# Teaching a nanobody to grip an Fe-S oxidoreductase

The target is an Fe-S oxidoreductase, possibly a single domain of it: MKRMLFDSPVSRLGYLYANLVGLVWGSIWSTGRVQRRNGLWIFTGMPNWTFGRGGSCVGGCYLTGTNVSDDVLEHEAVHKRQWQRYGMLFPLFYLAAGTNPLKNRFEIEAGLEKGGYIRPARRGRQ
The starting binder is a nanobody, numbered sequentially from its first residue: QVQLQESGGGLVQAGGSLRLSCAASGSVSILDPRGWYRQAPGKQRELLASILFTGITDYADSVKDRFTISRDNAKNTVYLQINSLKPEDTAVYYCNSEDFLDPDPDYQYWGQGTQVTVSS

In silico complex, binder last:
Amino acid sequence: MKRMLFDSPVSRLGYLYANLVGLVWGSIWSTGRVQRRNGLWIFTGMPNWTFGRGGSCVGGCYLTGTNVSDDVLEHEAVHKRQWQRYGMLFPLFYLAAGTNPLKNRFEIEAGLEKGGYIRPARRGRQ
Amino acid sequence: QVQLQESGGGLVQAGGSLRLSCAASGSVSILDPRGWYRQAPGKQRELLASILFTGITDYADSVKDRFTISRDNAKNTVYLQINSLKPEDTAVYYCNSEDFLDPDPDYQYWGQGTQVTVSS
Repeated sequence: MKRMLFDSPVSRLGYLYANLVGLVWGSIWSTGRVQRRNGLWIFTGMPNWTFGRGGSCVGGCYLTGTNVSDDVLEHEAVHKRQWQRYGMLFPLFYLAAGTNPLKNRFEIEAGLEKGGYIRPARRGRQ
Repeated sequence: QVQLQESGGGLVQAGGSLRLSCAASGSVSILDPRGWYRQAPGKQRELLASILFTGITDYADSVKDRFTISRDNAKNTVYLQINSLKPEDTAVYYCNSEDFLDPDPDYQYWGQGTQVTVSS
């Protein structure tokens, strides 16, 4: 990989554009609370057709209906960092990594911390 | 270099009102999300209100009926109208701007704060 070209001025412009898209789309369609949590701007009460699966992360914006658990927000914060690293190439790389989310390296990176592959937190135990 | 400057605080009797202002320097983008926070002595800083460049606002439940956030893009200034003040509203009030262009998601601009004191 070329010298981290992906954490570059080009990827920053792409992240900025994704932020603008997320803020505008969320502002148009959100019917719920708009919150800042976990480094994300979270738009709730979005119509189901405006996001994929349980929610969509566009730049630093997370667009969802009601899916705002702490585990989900930690997962989505990883997607924010992927947006920052890859900019507008991120959707292309995501598609190239495959359509099966269980095999997609970007979902594995985000889900390993919050999916069933990581044991529950050990704080307050043994 | 001061990037955010709060003003409008002071001493007010219970039931009174104040309008807080947060003027941003030209280096602070009008696209940045803006917020108002407060911190009472011995307590954690709490978010009161936020406003996006699209005009969407959000409020903490504890203040949603009494506080109103607004903005004037021409002046790059955000306001917090605080009504029906109670002694428990006594705190330092801070404005905040998240740097929209900075790739570090946790970087934010903070003002120095303005004291609001509510007497009974």

Both the structures and the binding effects described here are computed estimates, and only experiments could confirm them.

1. The first variant carried Q108P, a polar glutamine in CDR3 exchanged for proline. It was predicted to diminish binding, so the parent sequence stayed as it was. Q108 had made only marginal contact with the target's R36, and the model did not settle on a reliable placement for the variant. With so little contact at the start, the interface does not explain the drop.

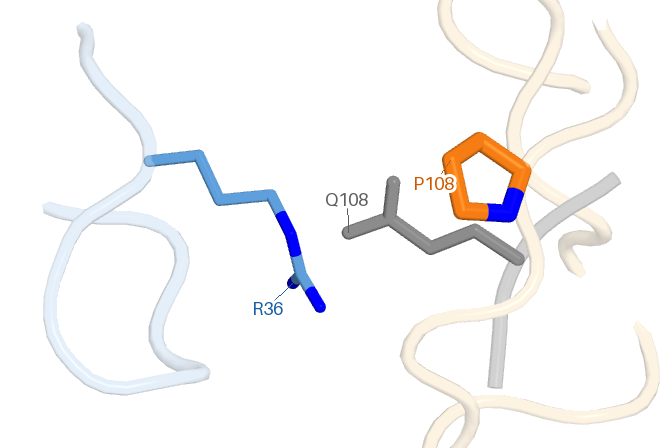
Close-up of Q108P near the target's R36, with the old side chain in gray, the new one in orange and the target's residues in blue. Here and below, any dashes link polar atoms that lie close in one sampled model; some don't hold up in repeat predictions, and the text doesn't count them.

2. Next came L31D in CDR1 together with F100V in CDR3. By the model, this pair was less likely to bind than the parent sequence, which was kept. L31 had no lasting contact with the target, whereas F100 lay against the target's N19, L20 and L23. Valine is smaller than phenylalanine and has no ring, so it probably covers that patch less well. Still, the two replacements were not tested apart, and the variant's own pose was too uncertain to read.

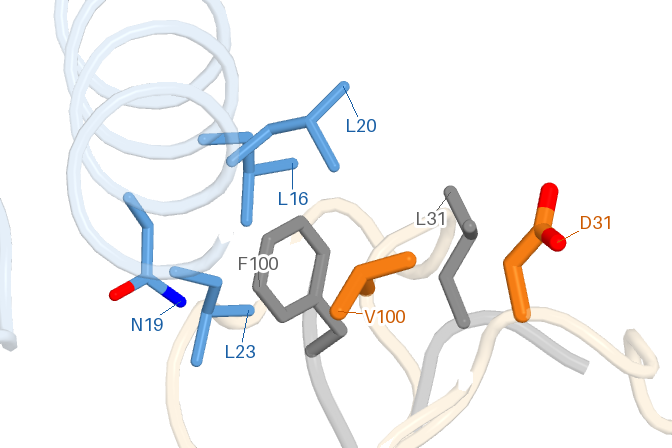
Close-up of L31D and F100V, with the target's L16, N19, L20 and L23.

3. D58N, in CDR2, swapped an acid for its uncharged amide. The variant scored far below the parent sequence in predicted binding and was dropped. D58 had packed against the target's R33 and V34 and formed a salt bridge with R33. Asparagine is close in size but carries no charge, so losing that salt bridge is the likely reason. The model gave no dependable pose in which to see what N58 did instead.

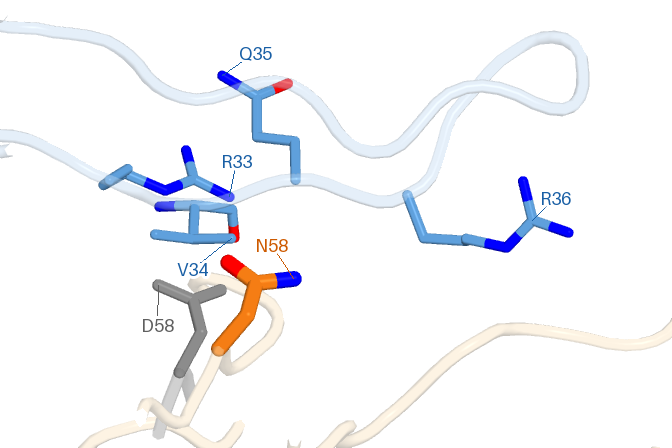
Close-up of D58N, with the target's R33, V34, Q35 and R36.

4. Three replacements were combined here: L31I in CDR1, D58V in CDR2 and E98N in CDR3. Predicted binding was greatly reduced, and the parent sequence remained in place. Two of the lost residues were acids paired with target arginines, D58 with R33 and E98 with R36; E98 also hydrogen-bonded to the target's W41. Neither valine nor asparagine can form a salt bridge, which may account for much of the loss, though the shares cannot be divided. Again, the new contacts could not be trusted.

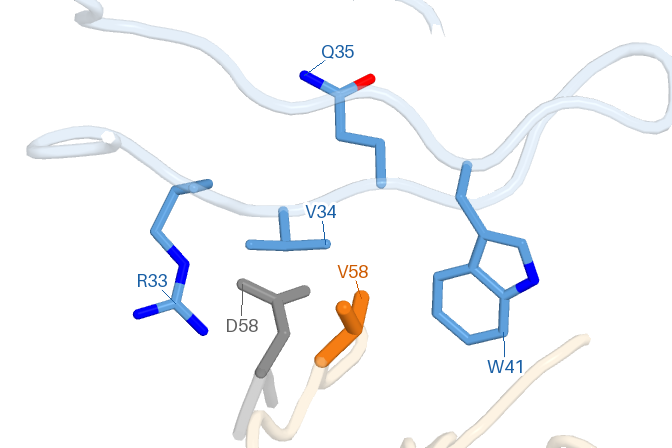
Close-up of D58V, with the target's R33, V34, Q35 and W41.

5. T54V tested a single position in CDR2. It was predicted to weaken binding severely, and the parent sequence was retained. T54 had rested on the target's S27 and hydrogen-bonded to it. Valine has nearly the same size but lacks the hydroxyl, so the missing hydrogen bond is the simplest explanation. No well-defined pose emerged for the variant.

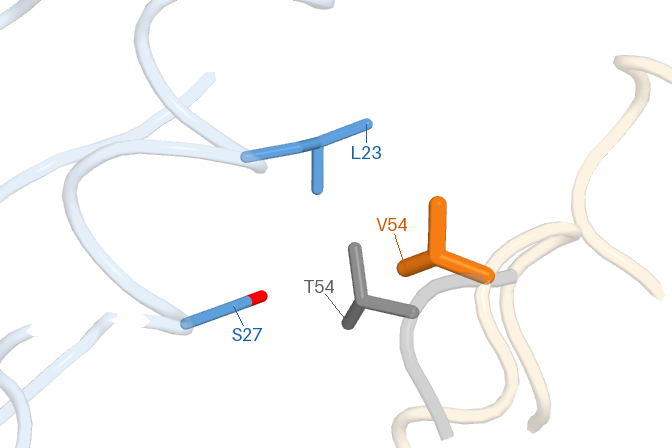
Close-up of T54V, with the target's L23 and S27.

6. This variant joined I56R in CDR2 with Y107E in CDR3. It was predicted to boost binding strongly and became the new parent sequence. I56 had made only packing contacts, with the target's S27 and V34. R56 kept both, reached S30 as well, and its side chain hydrogen-bonded to S30 and to the backbone of S30 and G32. Those added polar contacts probably helped. Residue 107 touched nothing steadily before or after, but its share of the gain was not isolated.

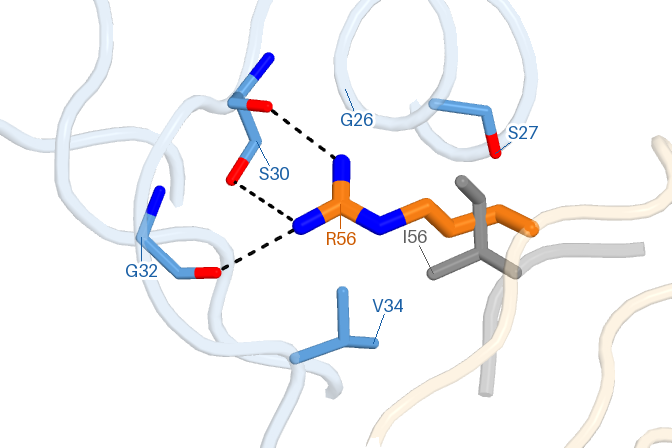
Close-up of I56R, with the target's G26, S27, S30, G32 and V34.

7. F53Y in CDR2 was paired with D106E in CDR3. The variant scored far below the parent sequence by prediction and was set aside. F53 had packed on the target's L20, L23 and V24, while Y53 had no steady contact at all. Tyrosine's added hydroxyl may sit poorly against such a greasy patch. D106 had only grazed G39, and E106 lost even that. New polar contacts from the binder's D61 to R33 and D104 to Q84 did not make up the difference.

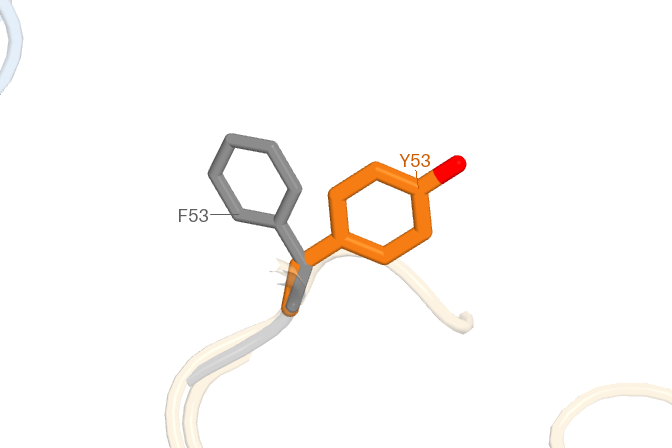
Close-up of F53Y, with the old binder laid onto the new pose and no target residue close enough to be drawn.

8. L52H and F53L altered two neighbors in CDR2. Together they were predicted to reduce binding drastically, leaving the parent sequence unchanged. L52 had packed on the target's W41 and F43, and F53 on L20, L23 and V24. Histidine is more polar than leucine, and leucine lacks phenylalanine's ring, so both hydrophobic contacts may have suffered. The pair cannot be separated, and the variant's pose was not reliable.

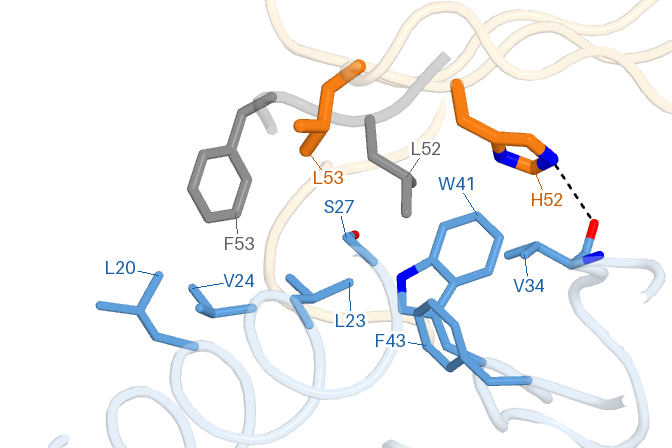
Close-up of L52H and F53L, with the target's L20, L23, V24, S27, V34, W41 and F43.

9. L52I in CDR2 was combined with P105S and D106L in CDR3. By the model this variant was far less likely to bind, and the parent sequence was kept. I52 still touched W41 but exchanged F43 for V34, and S105 lost the packing of P105 on the target's K80. The binder also shifted as a whole, pulling F53 off L20, L23 and V24. L101 and D102 picked up contacts with the target's helix residues, yet losing F53's hydrophobic anchor probably cost more. Which replacement caused the shift is unknown.

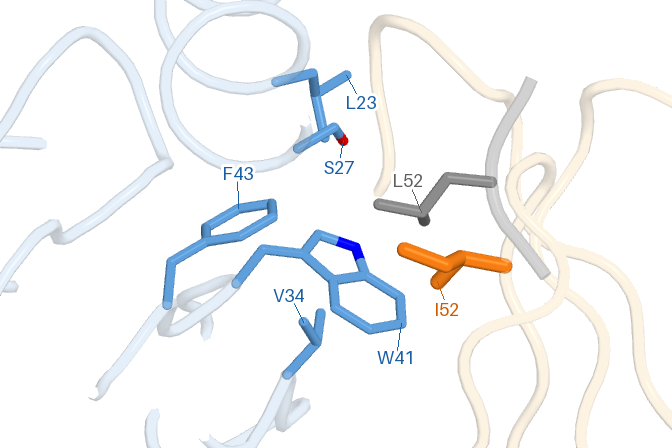
Close-up of L52I, with the target's L23, S27, V34, W41 and F43.

10. T54N in CDR2 arrived with F100W in CDR3. Predicted binding was reduced, and the parent sequence carried on. N54 lost all steady contact, including the packing on V24 and S27 and the hydrogen bond to S27 that T54 had supplied. W100 stayed on L20 and L23 but left N19. The pose moved too, and F53 came away from L20 and L23. The larger tryptophan may not have fitted the original arrangement, but the pairing leaves that open.

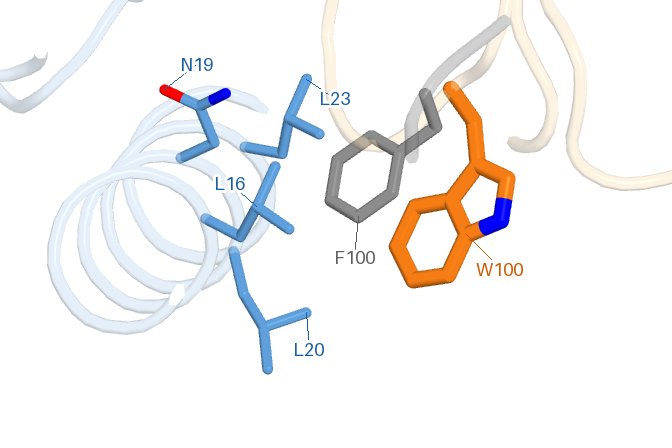
Close-up of F100W, with the target's L16, N19, L20 and L23.

11. Q108P was tried again, now beside R56 and E107. This time predicted binding was improved, and the variant became the parent sequence. Neither Q108 nor P108 had any steady contact with the target, so the interface offers no explanation. The same replacement had opposite predicted effects in two backgrounds, which suggests its value depends on the residues around it.

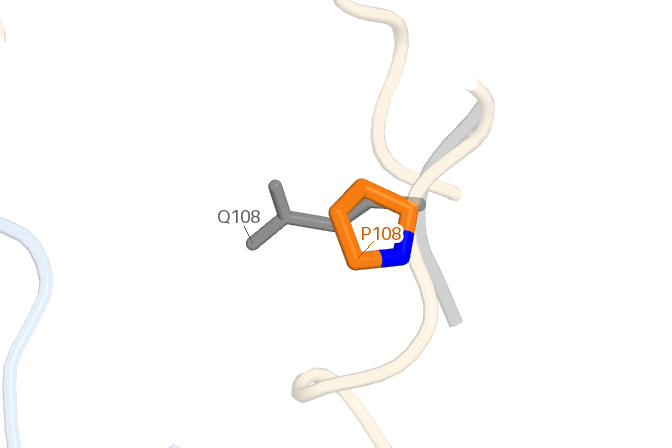
Close-up of Q108P, with no target residue close enough to be drawn.

12. L52Q changed one CDR2 residue on its own. The variant was predicted to bind far more weakly than the parent sequence, which stayed in place. L52 had packed against the target's W41 and F43. Glutamine is of similar size but polar, so it is likely a poor partner for those two aromatic residues. The model could not place the variant with confidence.

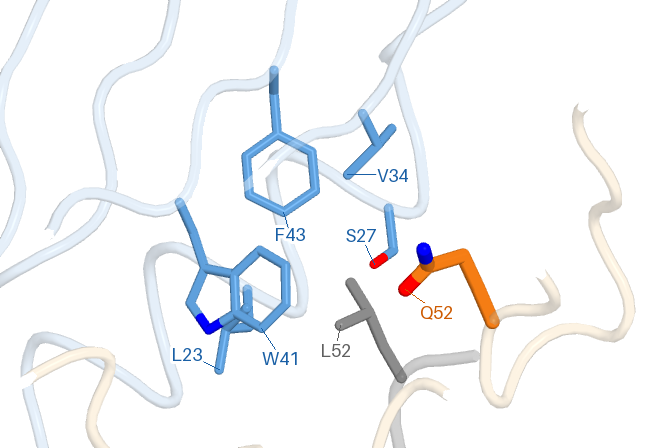
Close-up of L52Q, with the target's L23, S27, V34, W41 and F43.

13. Three CDR3 replacements came together: E98Y, L101I and P105Y. This variant scored above its parent in predicted binding and took its place. E98 had packed on the target's R36 and W41 and formed a salt bridge with R36. Y98 gave up the salt bridge but kept both packing contacts, where its aromatic ring may suit W41. Residues 101 and 105 made only marginal contact before and after. D106 gained a salt bridge with K80, while L52 moved off W41. The credit belongs to the set.

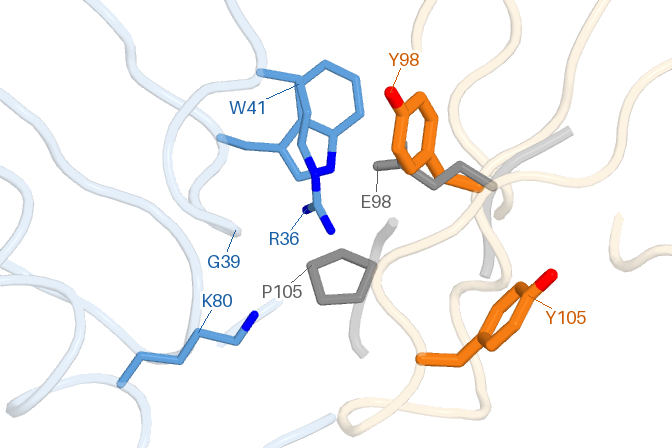
Close-up of E98Y and P105Y, with the target's R36, G39, W41 and K80.

14. D58G removed the side chain at this CDR2 position. Predicted binding fell sharply, and the parent sequence was kept. D58 had packed on R33 and V34, formed a salt bridge with R33 and hydrogen-bonded to the backbone of V34. G58 merely brushed T31, G32 and R33. With no side chain, glycine can supply neither the charge nor the packing, the probable cause of the loss. The pose shifted as well, and T54 lost its hydrogen bond to S27.

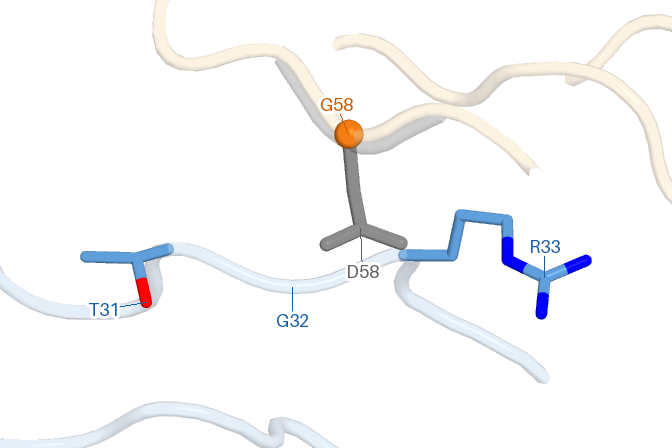
Close-up of D58G, with the old binder laid onto the new pose and the target's T31, G32 and R33.

15. R56N in CDR2 was joined by D106W in CDR3. The pair was predicted to diminish binding greatly, so the parent sequence stood. R56 had packed on S27, S30 and V34 and hydrogen-bonded to S30 and to the backbone of S30 and G32. D106 had formed salt bridges with R36 and K80. Asparagine is shorter than arginine and tryptophan has no negative charge, so both sets of contacts were probably weakened. Their shares are unresolved, and no trustworthy pose was available.

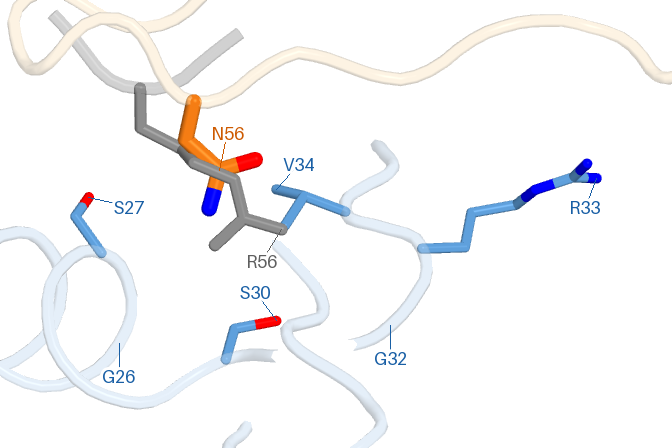
Close-up of R56N, with the target's G26, S27, S30, G32, R33 and V34.

The best design by prediction was the variant from paragraph 13, which carries I56R, Y107E, Q108P, E98Y, L101I and P105Y. It was predicted to bind far better than the starting nanobody: QVQLQESGGGLVQAGGSLRLSCAASGSVSILDPRGWYRQAPGKQRELLASILFTGRTDYADSVKDRFTISRDNAKNTVYLQINSLKPEDTAVYYCNSYDFIDPDYDEPYWGQGTQVTVSS

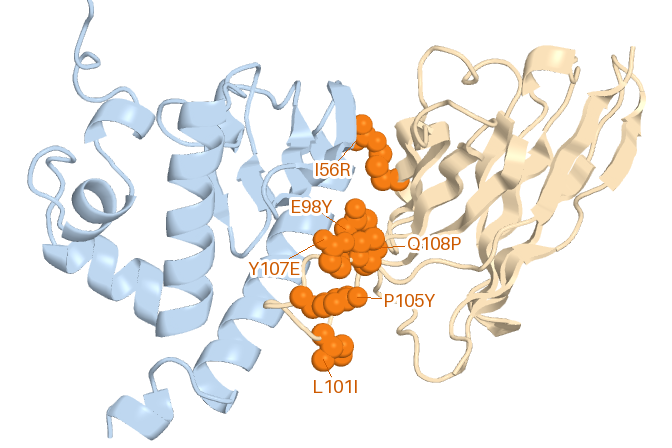
The whole final complex, with the target in pale blue, the binder in pale orange and the side chains that differ from the start shown as orange spheres.

**What this target wants from a binder**

The predictions favor a binder that matches greasy patches with hydrophobic side chains and the target's basic residues with acids. The clearest evidence is at D58, which pairs with R33: asparagine and glycine each failed badly there alone, and valine failed in a combination. T54 should keep its hydroxyl near S27, since valine alone was costly. L52 should stay hydrophobic beside F43 and W41, as glutamine alone was strongly disfavored.

Other lessons are less certain because replacements came together. F53 and F100 cover L20 and L23, and no substitute tried at either position did well. R56 reaches S30 and G32 with hydrogen bonds, and an arginine there looks useful. At 98, tyrosine against R36 and W41 came with a gain, even without the original salt bridge. An acid at 106 can pair with R36 and K80.

What to avoid, by these predictions, is removing the charge at 58, putting polar groups against the hydrophobic patches, or assuming that a replacement such as Q108P will behave the same in every background.